# Designing a Small Binder for a Malectin-like Domain

The target is a malectin-like domain-containing protein from rosids.

Target sequence: MPIDVTGSDELPPQKVMQTAVVGTNGSLTYRLNLHGFPGSGWAFSYFAEIEDLAADESRKFRLVLPGKPELSKDTVNIQENAQRKYRVYGPGYPNISLPFTLSFGFSKTSDSTRGPLLNAMEISKYVEKNDGSIDGKYGSCSLSAHRLFVCTP

Starting binder sequence: MSWREKLYDGIDEAMLEAIENSDSDSKRYAQFFIDLTDEDGNEYSIDRMGRQTSDGELEPIYSAVINSDFEEVDEDDLPEPVTITQLQ

Predicted structure:
């Protein structure tokens, strides 16, 4: 099925958005060893409802990012957030604190019949110069449903 | 001193020991994951990172408690544990 990628200003690739990882037991969790020293960074997640839900089915879940509980206040319902199925909802998370090891994930709400779904994600850590100023990115990690998270310097 | 204060002081002391015993340039940071089980069998994990100050004390950078449903819970709601295991 074609995916309307215009739901995100980042315009994620069509091929990437046509597949997803699903947390069939209720959650998707990740533990990533990030390059570089602790610092600030940036993430984007990308969702598209690519499974045809039955009338009595629902998919509702939350991002869990340790130390940022405000990000878990709103439930993600992809079709509602993207205004329809087969359209990207790609929320961004600027100015997040990134440690050596980042433990994060997505957990379904109690009223959801389906687990979380994730089509892609990108995480970037800022590079800080020795004088404390920002000089670009330290490195990034990305995920698509076709492969595990890949992190590069 | 409350059990909570003793727990977090112990974590921070262990983080300082890790920093002091490292010969690598960690820039004086440490991060620990600590798994807990309470009396009723509920499981929690603490994700905590800190930095050693110029005075040699540990300054926490962030700390979060995650339950077994992978939801962040308020630190004040963490029940007293009966089992503690550190995971790195």
């Amino acid at each position: 099925m074609p995916i309307d990628v215009t739901g995100s200003d980042e315009l994620p690739p069509q091929k990437v958005m046509q597949t997803a990882v699903v947390g069939t037991n209720g959650s998707l969790t990740y533990r990533l060893n990030l390059h570089g020293f602790p610092g600030s960074g940036w993430a984007f997640s990308y969702f598209a409802e690519i499974e045809d839900l039955a009338a009595d089915e629902s998919r509702k879940f939350r991002l869990v990012l340790p130390g940022k509980p405000e990000l878990s206040k709103d439930t993600v319902n992809i079709q509602e957030n993207a205004q329809r199925k087969y359209r990207v909802y790609g929320p961004g998370y600027p100015n997040i604190s990134l440690p050596f090891t980042l433990s994060f994930g997505f957990s379904k709400t109690s009223d959801s019949t389906r687990g979380p779904l994730l089509n892609a994600m990108e995480i970037s850590k800022y590079v800080e110069k020795n004088d404390g100023s920002i000089d670009g990115k330290y490195g990034s990690c990305s995920l698509s449903a076709h492969r595990l998270f890949v992190c590069t310097p | 001193m409350s059990w909570r204060e003793k727990l977090y002081d112990g974590i921070d002391e262990a983080m300082l020991e890790a920093i002091e015993n490292s010969d690598s340039d960690s820039k004086r940071y440490a991060q620990f994951f600590i798994d807990l089980t309470d009396e009723d069998g509920n499981e929690y994990s603490i994700d905590r990172m800190g930095r050693q100050t110029s005075d040699g004390e540990l300054e926490p950078i962030y700390s979060a408690v995650i339950n077994s449903d992978f939801e962040e819970v308020d630190e004040d709601d963490l029940p007293e544990p009966v089992t503690i295991t550190q995971l790195q």

All structures and binding outcomes here come from prediction, not from measurement.

## Round 1: Glutamate 72 to lysine

The binder's Glu72, in a loop, hydrogen-bonds to the backbone of target Gly67 and rests against Pro69. The replacement reverses its charge.

In terms of predicted binding, lysine is a step backward from the starting design. It only grazes the target's Val64 and Pro69, and the hydrogen bond is gone. A charged tip probably gains little from these nonpolar neighbors. The starting sequence remains the working design.

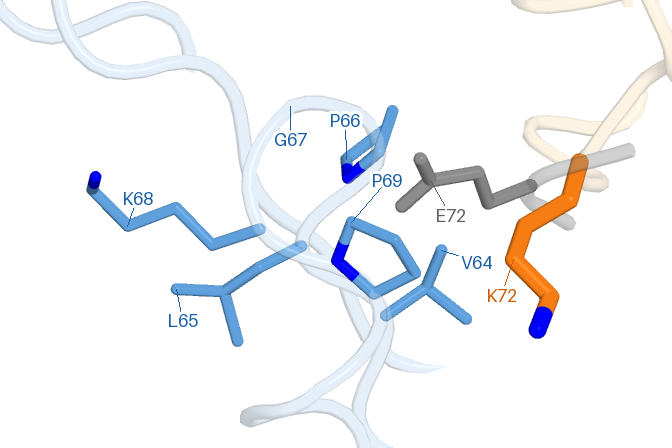
Glutamate 72 to lysine beside target Val64, Gly67 and Pro69, with the old side chain in gray, the new one in orange and target residues in blue. Only one of the repeated predictions is pictured each time, with dashes for its possible hydrogen bonds; a bond that most other predictions lack is treated as absent in the text.

## Round 2: Glutamate 72 to leucine

The same Glu72, with its contacts to target Gly67 and Pro69, now becomes a branched hydrocarbon.

In this model, leucine appears to leave the binder better at binding the target. It lies against target Val64, Pro66 and Pro69. The binder's Phe70 also gains contact with Pro66, while its Gln31 loses touch with target Pro99. Covering this nonpolar patch seems to be worth more than the former hydrogen bond. Leu72 joins the working design.

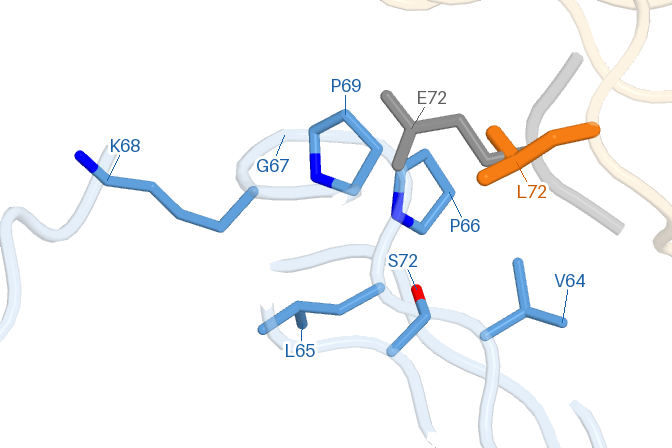
Glutamate 72 to leucine, with target Val64, Pro66, Gly67 and Pro69.

## Round 3: Aspartate 25 to phenylalanine

Asp25, in another binder loop, only brushes target Phe37. The replacement puts an aromatic ring in its place.

Applied to the working design, phenylalanine is predicted to disfavor binding. Although aromatic rings often pair well, this one finds no lasting contact with the target. It may simply be left exposed to water, which suits aspartate better. Asp25 stays.

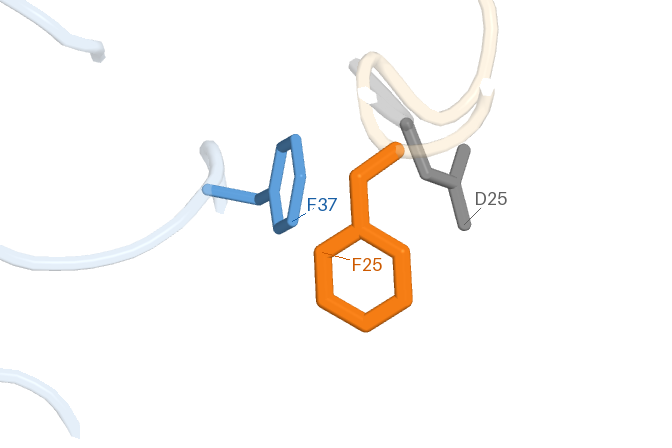
Aspartate 25 to phenylalanine, with target Phe37.

## Round 4: Glutamine 31 to tyrosine

Gln31, on the binder's first strand, lies against target Thr101 and hydrogen-bonds to the backbone of Phe100 and Thr101.

The modelled complex with tyrosine here is likely much looser than with the working design. No reliable binding arrangement emerges, so new contacts cannot be read. Glutamine's slim amide can both donate and accept hydrogen bonds, and a bulky ring probably cannot meet the target backbone in the same way. Gln31 is kept.

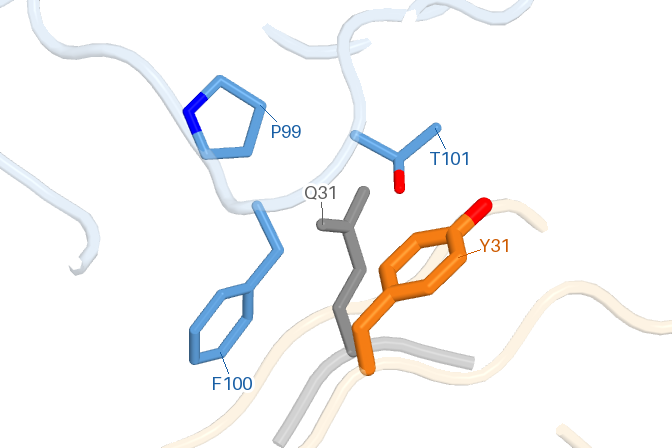
Glutamine 31 to tyrosine, overlaid on the earlier design's pose, with target Pro99, Phe100 and Thr101.

## Round 5: Glutamine 31 to valine and phenylalanine 33 to tyrosine

Two replacements fall on the first strand. Binder Gln31 bonds to the target backbone at Phe100 and Thr101, while binder Phe33 sits against the target's Arg31, Thr101 and Ser103.

The predicted effect of the pair can be summed up as much worse. Again the binder has no dependable placement. Valine has no side-chain group for hydrogen bonding, and tyrosine adds a hydroxyl that needs room, but this round cannot separate their effects. Neither is adopted.

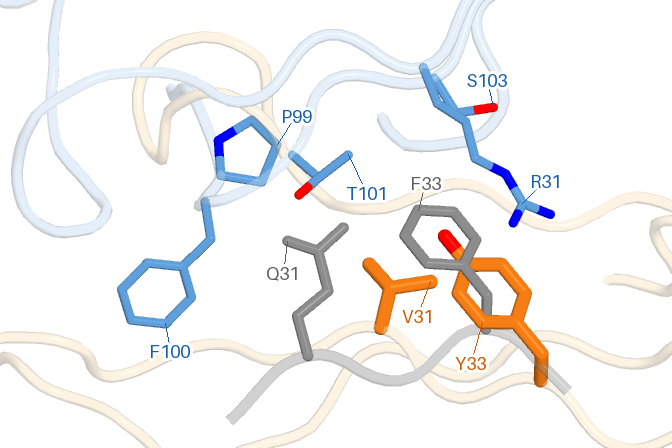
Glutamine 31 to valine and phenylalanine 33 to tyrosine, overlaid on the earlier design's pose, with target Arg31, Phe100, Thr101 and Ser103.

## Round 6: Phenylalanine 70 to histidine

The binder's Phe70 reaches from a loop to target Thr29, Val64, Pro66, Phe104 and Gly105.

For predicted binding, histidine is a step down from the working design. It keeps most of those neighbors and adds a hydrogen bond to the Gly105 backbone, but loses Pro66. The new bond apparently does not make up for a smaller, more polar ring on a largely nonpolar surface. Phe70 stays.

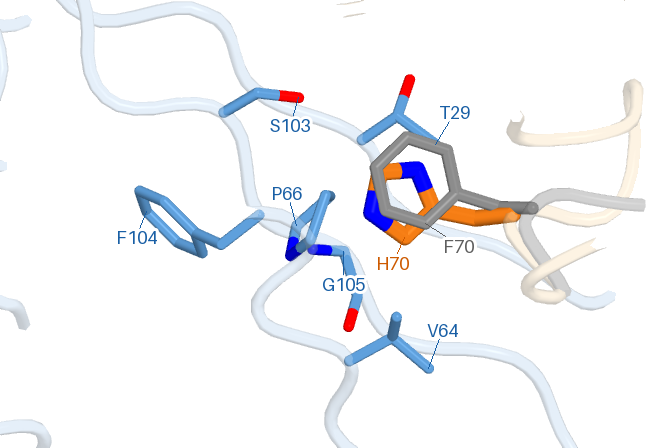
Phenylalanine 70 to histidine, with target Thr29, Val64, Pro66, Phe104 and Gly105.

## Round 7: Phenylalanine 70 to asparagine

This replacement exchanges the ring that spans target Thr29, Val64, Pro66, Phe104 and Gly105 for a short amide.

In the model, asparagine appears to leave the binder far worse at binding. It touches only Thr29, and a salt bridge between binder Glu71 and target Arg62 also disappears. The side chain is probably too small and polar to cover the patch or steady the loop. The working design is unchanged.

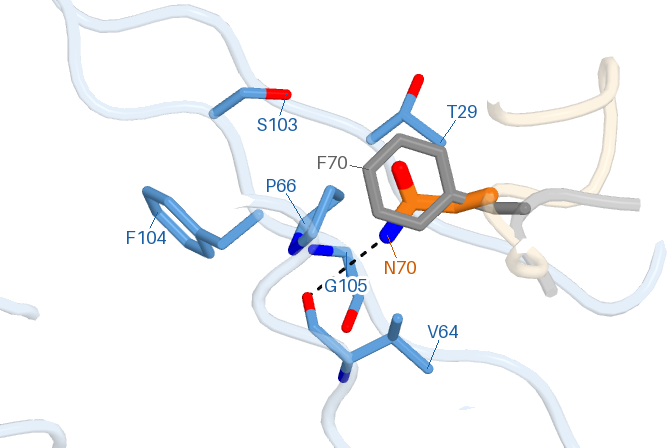
Phenylalanine 70 to asparagine, with target Thr29, Val64, Pro66, Phe104 and Gly105.

## Round 8: Phenylalanine 33 to tyrosine

The binder's Phe33, which contacts target Arg31, Thr101 and Ser103, now gains a hydroxyl with no accompanying replacement.

Applied to the working design, this is predicted to disfavor binding strongly. Tyrosine keeps the same neighbors and even hydrogen-bonds to the Thr101 backbone, so the contacts do not explain the loss. Burying the hydroxyl may carry a cost. This replacement could account for much of the loss in round 5, leaving valine's own effect unknown. Phe33 is retained.

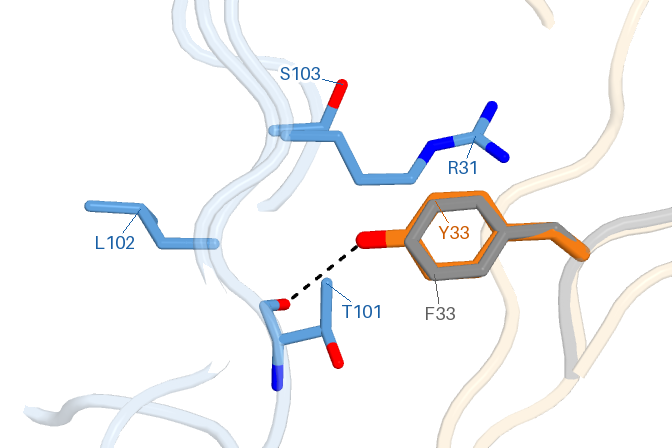
Phenylalanine 33 to tyrosine, with target Arg31, Thr101 and Ser103.

## Round 9: Phenylalanine 70 to alanine

Alanine trims binder Phe70 to a methyl group, removing the ring that meets target Thr29, Val64, Pro66, Phe104 and Gly105.

The resulting complex is predicted to be far looser than with the working design, and no trustworthy pose is found. Since alanine is itself nonpolar, the position seems to need size as well as hydrophobicity. Phe70 remains.

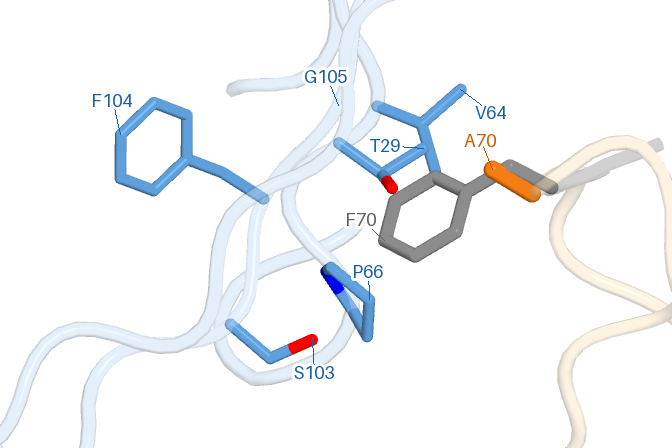
Phenylalanine 70 to alanine, overlaid on the earlier design's pose, with target Thr29, Val64, Pro66, Phe104 and Gly105.

## Round 10: Serine 26 to asparagine and lysine 27 to arginine

In the loop before the binder's first strand, Ser26 lightly touches target Phe37 and Lys27 rests against it.

In a word, the predicted outcome is better. Asn26 skims target Phe37 and Phe100, Arg27 keeps the contact with Phe37, and binder Asp25 now settles against that ring too. Arginine's flat, charged end can suit an aromatic face, and asparagine may adjust the loop, but neither can be credited alone. Both enter the working design.

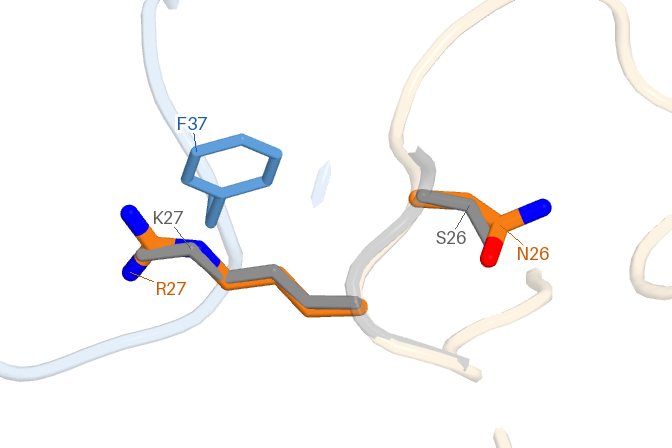
Serine 26 to asparagine and lysine 27 to arginine, with target Phe37.

## Round 11: Arginine 27 to tyrosine and phenylalanine 70 to methionine

Binder Arg27 lies on target Phe37, while binder Phe70 covers the patch around target Val64 and Phe104.

In terms of computed binding, the pair is a long step backward from the working design. Both new residues keep their predecessors' partners, though binder Asp25 loses its close contact with Phe37. These contacts hardly explain so large a drop. Losing the charge at 27 or the rigid ring at 70 could each contribute. Both replacements are discarded.

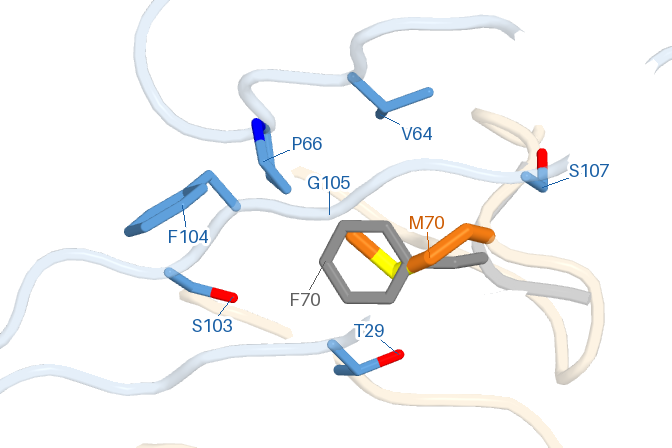
Phenylalanine 70 to methionine, with target Thr29, Val64, Pro66, Phe104 and Gly105.

## Round 12: Aspartate 47 to glutamine and leucine 72 to proline

Asp47, on the binder's second strand, has only glancing contact with target Pro66 and Ser103. Binder Leu72 covers target Val64, Pro66 and Pro69.

In this model, the pair appears to leave the binder much worse at binding. Gln47 hydrogen-bonds to the target's Thr101 backbone, while Pro72 keeps Val64 and Pro69 but loses Pro66. Elsewhere, binder Tyr29 and Gln31 gain contacts, but Asp25 slips from target Phe37 and Phe33 from target Ser103. Proline may constrain the loop, or glutamine may shift the neighboring strand. Neither is carried forward.

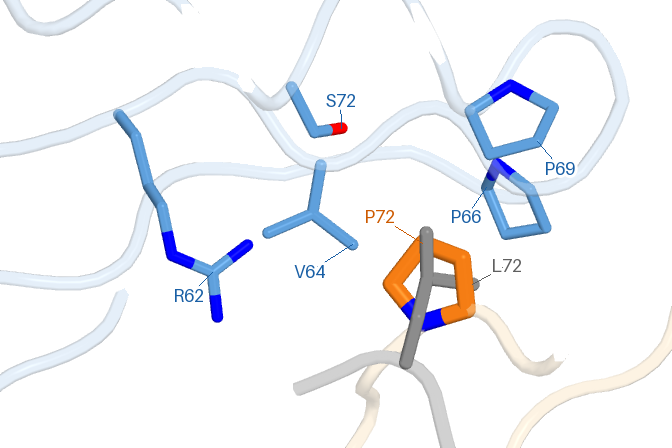
Leucine 72 to proline, with target Val64, Pro66 and Pro69.

## Round 13: Aspartate 47 to leucine

Here binder Asp47, at the fringe of target Pro66 and Ser103, alone becomes nonpolar.

Applied to the working design, leucine is predicted to be roughly binding-neutral. It makes no persistent target contact, and the binder adopts a different pose. Aspartate therefore seems dispensable, although the changed pose weakens that inference. With nothing gained, Asp47 stays.

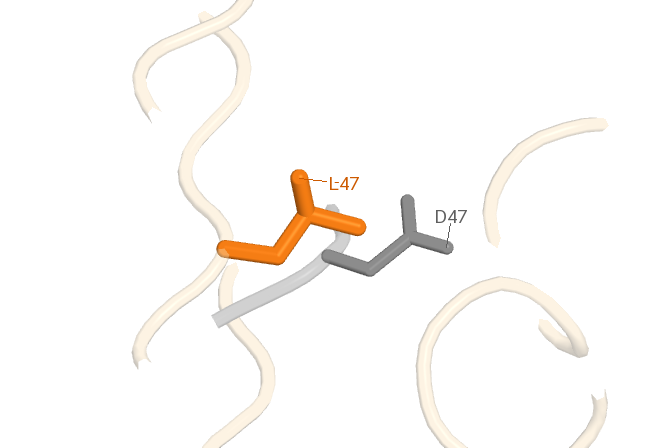
Aspartate 47 to leucine, with the old binder overlaid on the new pose and no target residue near enough to draw.

## Round 14: Aspartate 47 to glutamate and leucine 72 to valine

One replacement lengthens binder Asp47, near target Pro66 and Ser103. The other shortens binder Leu72, which meets target Val64, Pro66 and Pro69.

The modelled complex bearing both is likely looser than with the working design. Glu47 hydrogen-bonds to target Ser103, but Val72 reaches only Pro66, and binder Tyr62 loses target Pro99. Valine's shorter reach is a plausible cause, though it is not tested alone. The working design stands.

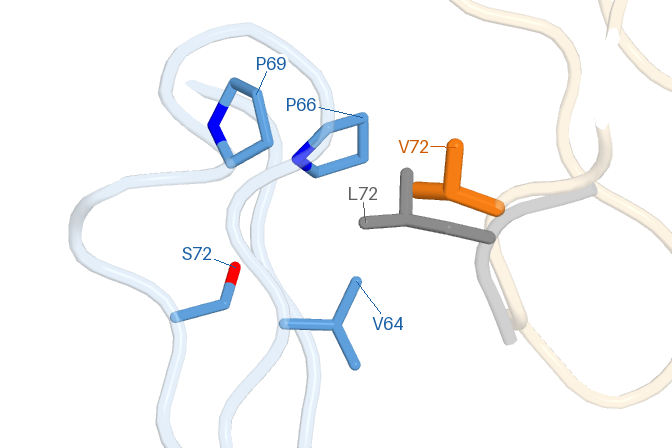
Leucine 72 to valine, with target Val64, Pro66 and Pro69.

## Round 15: Aspartate 69 to tyrosine

The binder's Asp69, in the loop beside Phe70, hydrogen-bonds through its backbone to target Ser107.

Put briefly, the prediction for tyrosine is far worse. No credible pose emerges. Tyrosine has the same backbone atoms, so the original contact does not by itself explain the result. Aspartate may help shape the loop that presents Phe70, and it is kept.

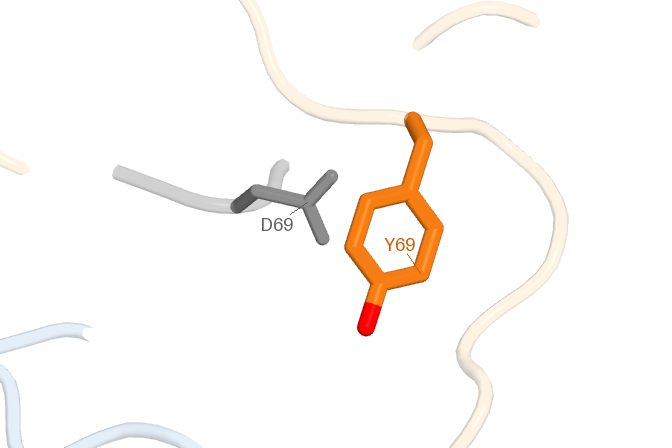
Aspartate 69 to tyrosine, overlaid on the earlier design's pose, with no target residue near enough to draw.

## What the target asks of a binder

The best design is that of round 10, carrying serine 26 to asparagine, lysine 27 to arginine and glutamate 72 to leucine. It is predicted to bind better than the start, with a confidently modelled interface.

Final binder sequence: MSWREKLYDGIDEAMLEAIENSDSDNRRYAQFFIDLTDEDGNEYSIDRMGRQTSDGELEPIYSAVINSDFELVDEDDLPEPVTITQLQ

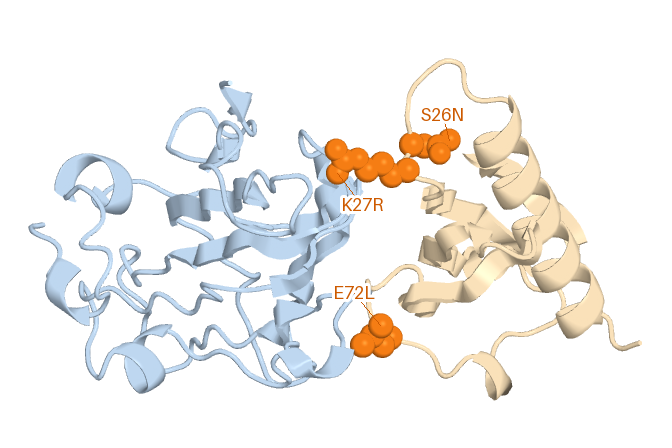
The whole final complex, with the target in pale blue, the binder in pale orange and the side chains that differ from the start as orange spheres.

The predictions favor substantial nonpolar side chains over the target's Val64, Pro66, Pro69 and Phe104: phenylalanine at binder position 70 and leucine at 72. In the same loop, the binder's Asp69 backbone bonds to target Ser107, and its Glu71 pairs with target Arg62.

On the first strand, they favor glutamine at 31 to bond with the target backbone at Phe100 and Thr101, and phenylalanine at 33. Asn26 and Arg27 are favored as a pair near target Phe37. Binder Tyr29, Met49, Tyr62, Ala64 and Ile66 add packing around target Pro38, Pro66 and Pro99, but are never varied.

The predictions argue against smaller or polar residues at binder position 70, lysine at 72, phenylalanine at 25, and tyrosine at 31, 33 or 69. Here an added hydrogen bond is no guarantee of better predicted binding, and close nonpolar fit appears to count for more.